The target is 5-hydroxyisourate hydrolase from Actinocorallia, or possibly one domain of it, an enzyme of uric acid breakdown. The site lay mainly on its strands, where acidic and basic side chains mixed with small nonpolar ones. The binder was a nanobody, and both chains are numbered sequentially rather than by an antibody scheme.

Target sequence: MSITIKVVDTVQGRPARDIPARLDAYDGTTWGPVGEDVTDAAGRIAFDAPGDGPFRARLGVGQYFRSAFPEVQVIFDPAAGRSLHVHIAPHAYSAAVVAE

Starting nanobody: QVQLQESGGGLVQPGGSLRLSCAASGFTFLILYMGWFRQAPGKEREFVAASSLFSGLTNYADSVKGRFTISTDNAKNTVYLQMNSLNSGDTAVYYCAATRSGKYGVVSPEEYAYWGQGTQVTVSS

A model of the two together, with the target as the first chain:
Amino acid sequence: MSITIKVVDTVQGRPARDIPARLDAYDGTTWGPVGEDVTDAAGRIAFDAPGDGPFRARLGVGQYFRSAFPEVQVIFDPAAGRSLHVHIAPHAYSAAVVAE
Amino acid sequence: QVQLQESGGGLVQPGGSLRLSCAASGFTFLILYMGWFRQAPGKEREFVAASSLFSGLTNYADSVKGRFTISTDNAKNTVYLQMNSLNSGDTAVYYCAATRSGKYGVVSPEEYAYWGQGTQVTVSS
Repeated sequence: MSITIKVVDTVQGRPARDIPARLDAYDGTTWGPVGEDVTDAAGRIAFDAPGDGPFRARLGVGQYFRSAFPEVQVIFDPAAGRSLHVHIAPHAYSAAVVAE
Repeated sequence: QVQLQESGGGLVQPGGSLRLSCAASGFTFLILYMGWFRQAPGKEREFVAASSLFSGLTNYADSVKGRFTISTDNAKNTVYLQMNSLNSGDTAVYYCAATRSGKYGVVSPEEYAYWGQGTQVTVSS
């Protein structure tokens, strides 16, 4: 299935490009890698992921900001949505799963 | 001004070990993966190993699994290749490579935009 991650820099109000991210899939026992990439100019990455999840997104926010969060990890169920929207600032973040 | 500099190549006996290093400098952007490729005379450049500077995820060619270990110093954009149990089939020029993206895999030389000049490894038979 297609999984999309979008990252927004809330300090500057724009897409956060060059955020490294890894997507993992749970196989019932352990987390295996699906892929790794960096966000594009629109702040997006897309993965072709096997199975029905759950998935874990690992975002290297510390590569973008000198952040209280060197890495942000979000575990999510793709039944709730296949787009993960993450808004980042140096001391705060939010994550939402979006159906589209 | 972007540079990859390999070191640690040389002559070694069969069964011996070498450790290669590659330091990246002059980058003003994120490097996601660094890795090693090798080219023996008359052969195409082949994948050896790669490691993510973000997650530490590693990939190895089947021919080197269990004998070679890739590692990184995340603070210095430096990758190391520990090569143990060397045999004559490991004789080649070893190239360091770097890329900003692993989206299409990290085993293909076409995925890597940045390359070192290479270091010779020779395993005497």

All structures and binding effects described here were computed, not measured. The nanobody's CDR1 and CDR2 loops began against the target's P20 and the region around E36, while CDR3 reached D18 and D37. In each round, a script mutated the baseline, the leading design at that point.

## Round 1: S55V, R100E and K103I

The binder's S55 hydrogen-bonded to the target's R22 and E36, R100 formed a salt bridge with D18 near R17, and K103 lay against D37. Replacing all three was predicted to impair binding greatly, and the variant could not be placed reliably. Valine cannot make serine's side-chain hydrogen bonds and glutamate could repel D18, but the individual effects were not separated.

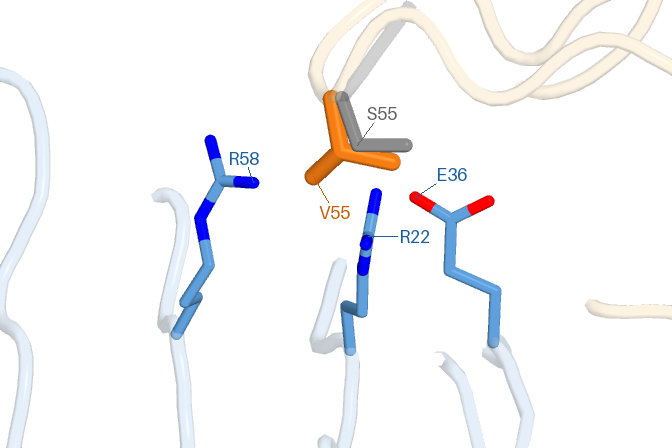
S55V laid onto the earlier pose near the target's R22, E36 and R58, with the old side chain gray, the new one orange and target residues blue. Here and below, any dashes link polar atoms that lie close in one sampled model; the description keeps to bonds found in a majority of the models.

## Round 2: Y33R

The binder's Y33 rested against the target's E36. With arginine there, predicted affinity fell steeply and no dependable binding mode emerged. Although a positive charge might seem to suit glutamate, a flexible chain may have been a poor substitute for the flat ring.

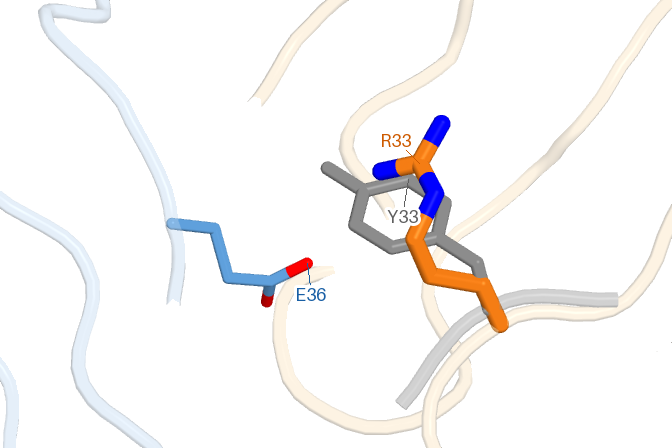
Y33R beside the target's E36.

## Round 3: L30R, L32I and S52R

On the binder, L30 touched the target's P20 and Q63, L32 touched E36 and D37, and S52 hydrogen-bonded to E36. The triple mutant came out far behind in the prediction, its position uncertain. Two bulky, charged arginines may have crowded the interface, though isoleucine's different branching could also have mattered.

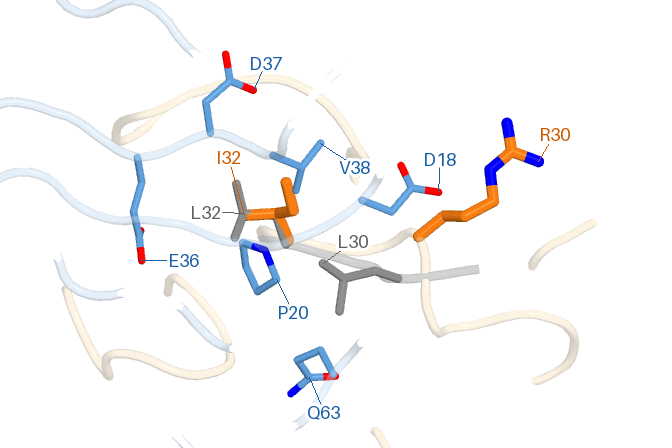
L30R and L32I laid onto the earlier pose near the target's D18, P20, E36, D37, V38 and Q63.

## Round 4: L30I

The binder's L30, against the target's P20 and Q63, was changed to its isomer. This was predicted to improve binding, and L30I entered the baseline. Isoleucine kept those contacts and also reached D18. Branching nearer the backbone probably fitted this patch better while preserving a nonpolar partner for the proline ring.

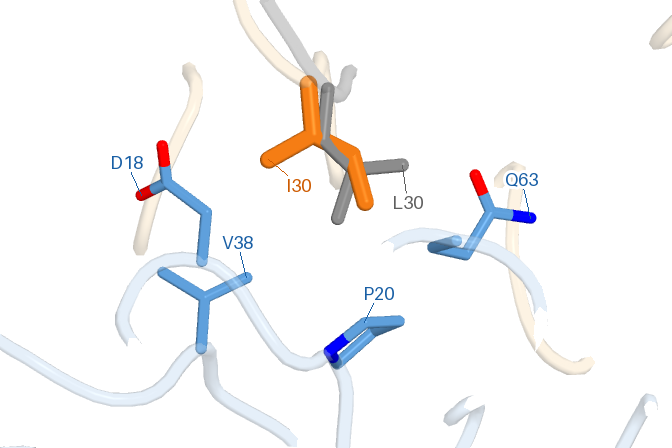
L30I among the target's D18, P20, V38 and Q63.

## Round 5: F29L, L53G and L57Y

The binder's F29 and L53 had no consistent target partners, while L57 leaned on the target's P33. Predicted affinity dropped sharply, and the complex became ill-defined. Tyrosine may have been too large beside P33, or the other mutations may have unsettled the loops, whose shape can depend on residues outside the interface.

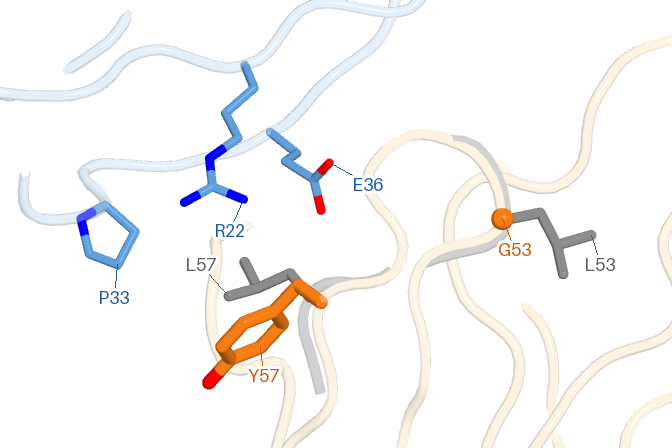
L57Y and L53G with the target's R22, P33 and E36.

## Round 6: R100I

The binder's R100 paired with the target's D18 but also lay near the like charge of R17. Isoleucine was predicted to impair binding severely, leaving no credible placement. The salt bridge was apparently worth more than any relief from repulsion.

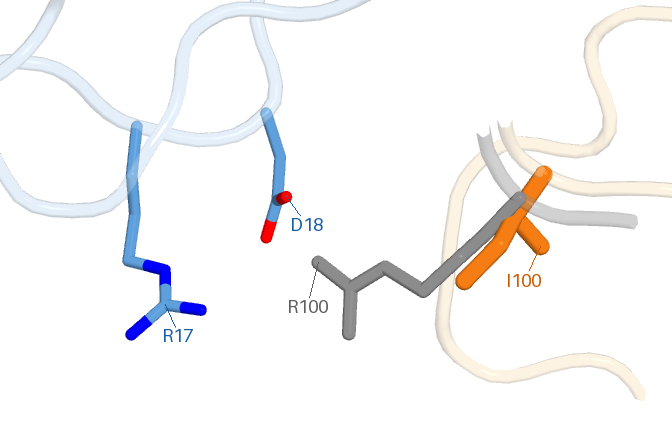
R100I near the target's R17 and D18.

## Round 7: S52R, R100F and Y104H

The binder's S52 hydrogen-bonded to the target's E36, R100 paired with D18, and Y104 hydrogen-bonded to the backbone of D48. This combination fell far behind in the prediction, without a settled orientation. Losing the salt bridge again was a plausible cause, although the other mutations may have contributed.

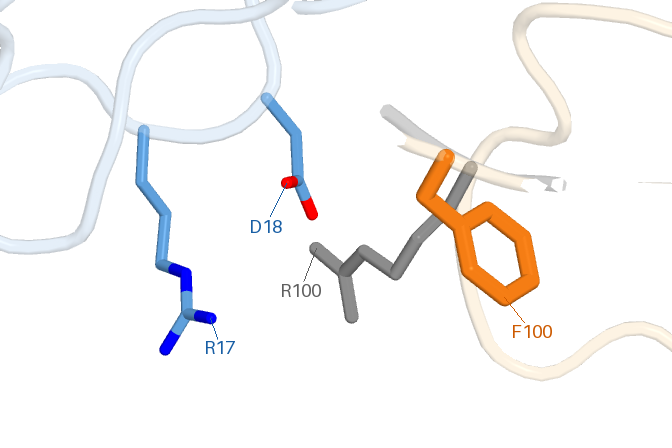
R100F laid onto the earlier pose beside the target's R17 and D18.

## Round 8: Y33A, F54L and S101K

In this baseline, the binder's Y33 hydrogen-bonded to the target's E36 and S101 to D37, while F54 covered P20, A21, R58 and G60. The mutations brought a large fall in predicted affinity and no trustworthy complex. Removing two aromatic rings probably left gaps, and lysine may have overshot the short reach to D37.

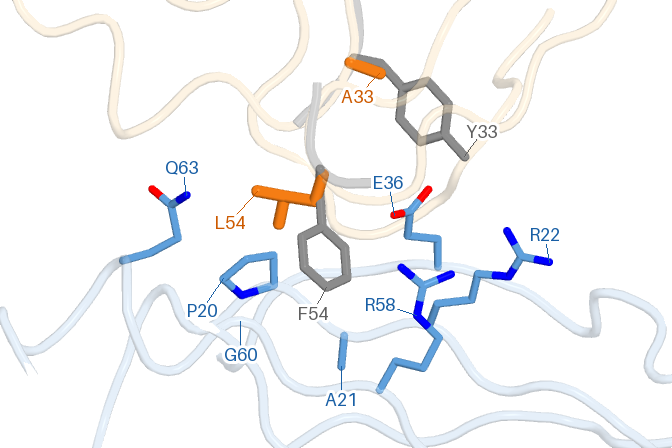
F54L and Y33A laid onto the earlier pose near the target's P20, A21, R22, E36, R58 and G60.

## Round 9: L32V

The binder's L32 lay along the target's E36, D37 and V38. Valine, just one carbon smaller, was predicted to impair binding greatly, and the nanobody's placement became uncertain. Nonpolar character alone seemed insufficient, perhaps because spanning this strand required leucine's length and shape.

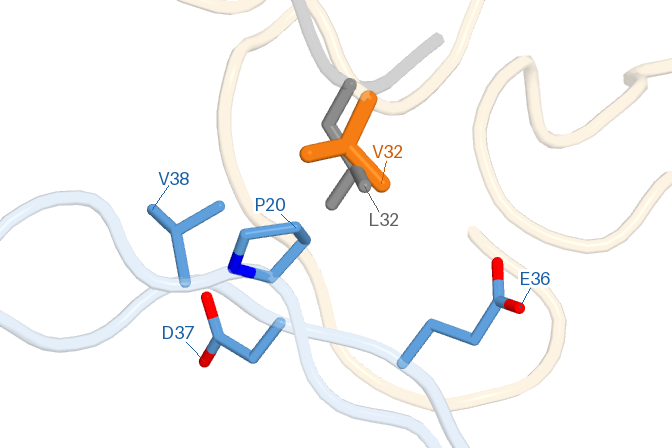
L32V beside the target's P20, E36, D37 and V38.

## Round 10: S52G, L57Y and E110S

The binder's S52 hydrogen-bonded to the target's E36, L57 touched P33, and E110 had no regular partner. The variant came out far behind in the prediction and could not be docked convincingly. Glycine removed the hydroxyl serving E36, but L57Y, shared with round 5, was also suspect.

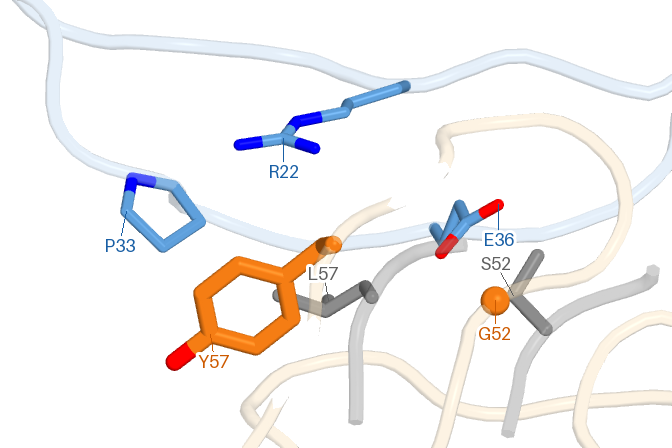
L57Y and S52G near the target's R22, P33 and E36.

## Round 11: G102L

The binder's G102 only grazed the target's E36 and D37. With leucine, predicted affinity fell. The new residue made a backbone-to-backbone hydrogen bond with E36, and Y104 met the target's P33. However, S101 traded its hydrogen bond to D37 for simple contact, and K103 left D37. Accommodating leucine seemed to shift CDR3 at a net cost.

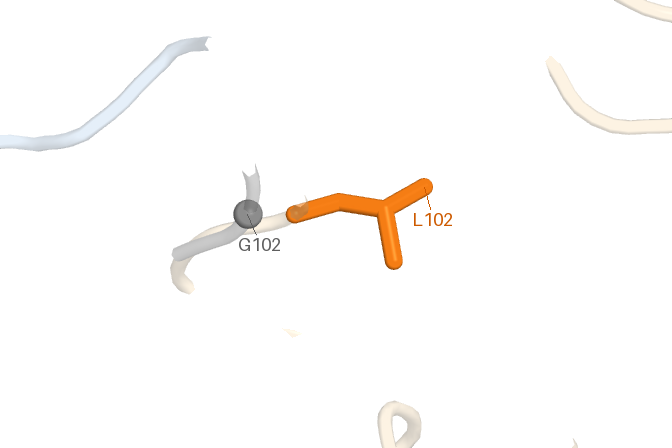
G102L with the old binder laid onto the new pose, and no target residue close enough to be drawn.

## Round 12: Y33F, F54M and L57N

The binder's Y33 hydrogen-bonded to the target's E36, F54 covered P20, A21, R58 and G60, and L57 touched P33. Together these mutations were predicted to impair binding heavily, and no clear arrangement was found. The loss of a hydroxyl, an aromatic ring or a nonpolar partner for P33 could each have played a part.

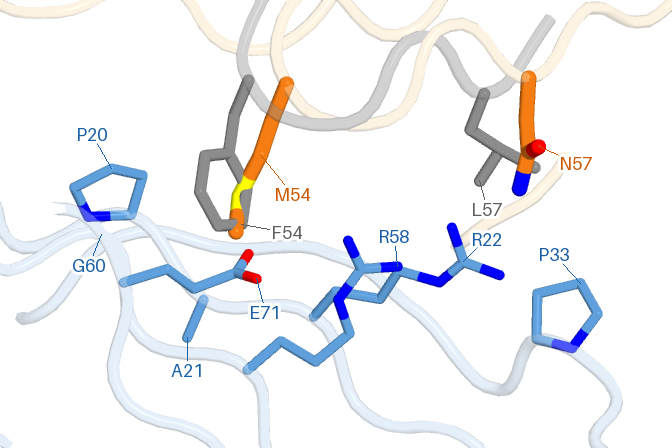
F54M and L57N among the target's P20, A21, R22, P33, R58, G60 and E71.

## Round 13: I30S

The binder's I30 contacted the target's D18, P20 and Q63. Serine lowered predicted affinity by a wide margin. It merely brushed Q63, and S101 lost its hydrogen bond to D37. Elsewhere, L57 gained contact with the target's R22 and R100 moved away from R17. A small polar residue probably left the P20 patch uncovered and let the binder shift.

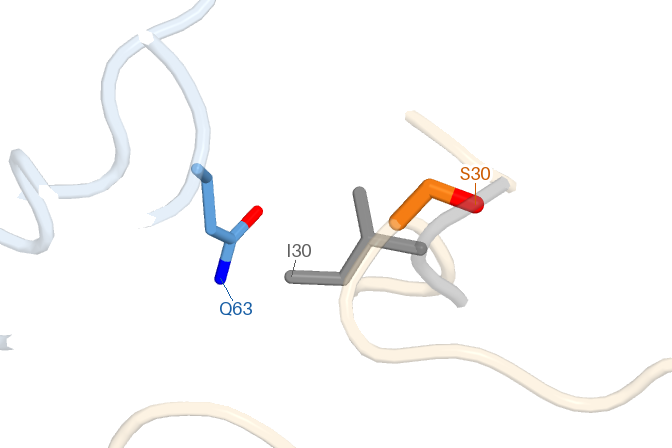
I30S near the target's Q63, with the old binder laid onto the new pose.

## Round 14: L32Y, S52Y and S101E

The binder's L32 lay along the target's E36 to V38, while S52 and S101 hydrogen-bonded to E36 and D37, respectively. The result trailed far behind in the prediction, with its binding mode unresolved. The tyrosines may have been too bulky, and glutamate would have faced the negative charge of D37.

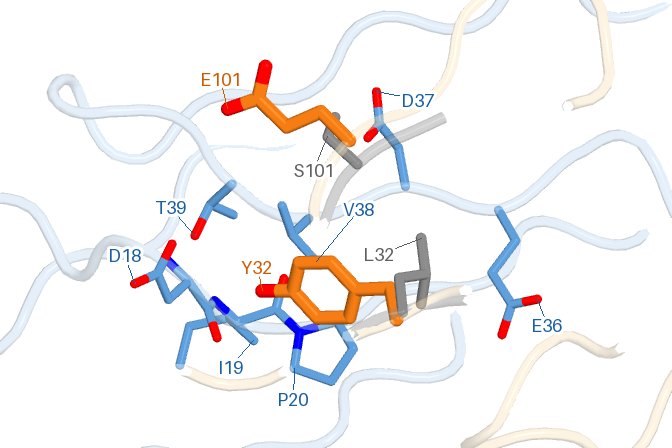
L32Y and S101E laid onto the earlier pose near the target's D18, P20, E36, D37, V38 and T39.

## Round 15: L53M, F54W and G102P

The binder's L53 had no lasting target contact, F54 covered the target's P20, A21, R58 and G60, and G102 skimmed E36 and D37. Predicted affinity rose, and all three mutations joined the baseline.

W54 kept phenylalanine's contacts and extended to E36, L59, Q63 and E71. M53 stayed out of contact, P102 still only skimmed the target, and R100 gained a hydrogen bond to the backbone of the target's T39. The larger ring may have filled its site better, and proline may have stiffened CDR3 without leucine's bulk, but no mutation could be credited alone.

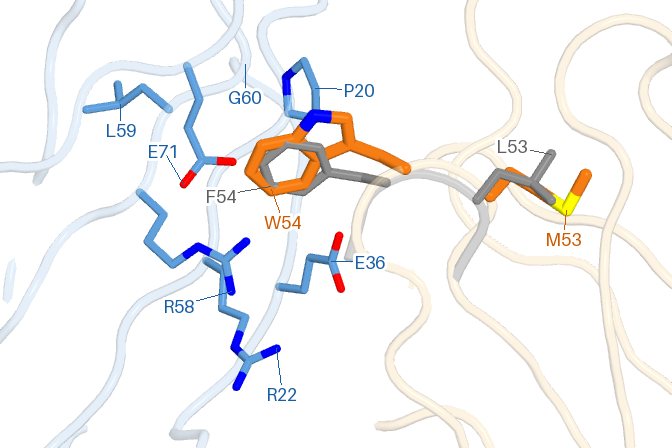
F54W and L53M with the target's P20, R22, E36, R58, L59, G60 and E71.

## Round 16: I30S

In the new baseline, the binder's I30 touched the target's D18, P20 and V38. Serine was again predicted to impair binding greatly, this time leaving no reliable complex. The mutations gained since round 13 apparently could not compensate for lost nonpolar bulk here.

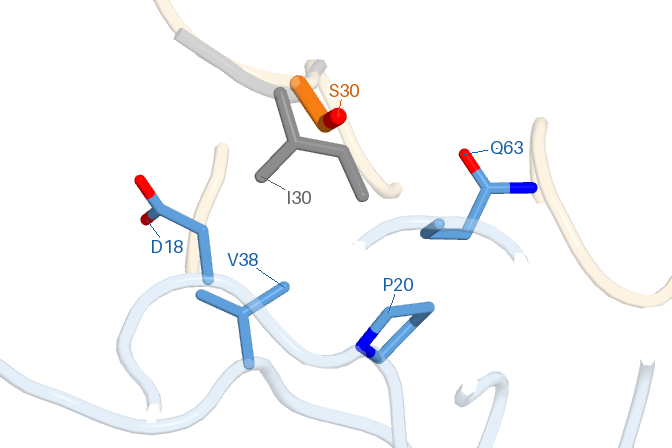
I30S near the target's D18, P20, V38 and Q63.

## Round 17: Y33K

The binder's Y33 both rested against and hydrogen-bonded to the target's E36. The lysine variant came out behind in the prediction, even though K33 kept contact with E36 and formed a salt bridge to it. As with arginine, charge seemed not to make up for the missing ring.

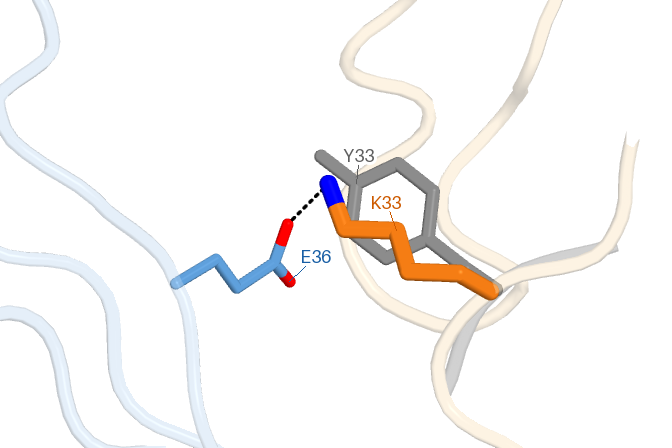
Y33K beside the target's E36.

## Round 18: Y104Q

By this stage, the binder's Y104 had no persistent target contact. Glutamine was predicted to improve binding and was kept. Q104 hydrogen-bonded to the backbone of the target's V34 and D48 and lay against F47. P102 settled against D37, while Y33 lost its hydrogen bond to E36 but stayed in contact. A slim amide, able to donate and accept hydrogen bonds, probably suited the exposed backbone better than a rigid ring.

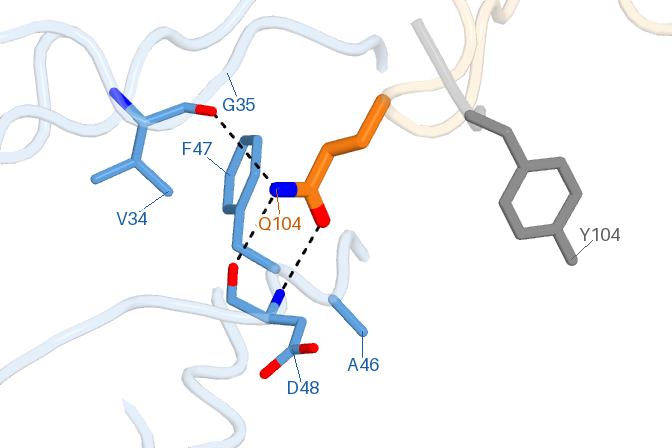
Y104Q among the target's V34, G35, A46, F47 and D48.

## The final design

The round 18 design was the best overall, carrying L30I, L53M, F54W, G102P and Y104Q. It came out far ahead of the starting nanobody in the prediction, with moderate confidence in its modelled interface.

Final nanobody: QVQLQESGGGLVQPGGSLRLSCAASGFTFIILYMGWFRQAPGKEREFVAASSMWSGLTNYADSVKGRFTISTDNAKNTVYLQMNSLNSGDTAVYYCAATRSPKQGVVSPEEYAYWGQGTQVTVSS

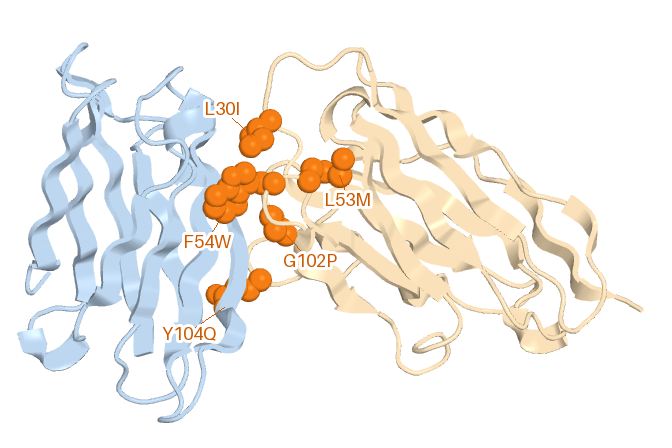
The final complex, with the target pale blue, the binder pale orange and the side chains that differ from the start as orange spheres.

## What this target wants

The predictions favored closely fitted nonpolar and aromatic side chains on the binder: isoleucine at 30 over the target's P20 and V38, leucine at 32 along E36 to V38, and tyrosine at 33 against E36. Tryptophan at 54 spread from P20 to R58 and E71, although it arrived together with M53 and P102.

Among polar contacts, they favored arginine at binder position 100 for the target's D18, and glutamine at 104 for the backbone of V34 and D48. The binder's serines at 52, 55 and 101 hydrogen-bonded to E36 or D37, and L57 covered P33. These appeared worth keeping, though none was mutated alone.

The predictions disfavored shrinking binder positions 30 or 32, removing the charge at 100, placing leucine at 102, and exchanging the ring at 33 for a positive side chain. Despite the site's acidic residues, shape seemed to matter more than added charge.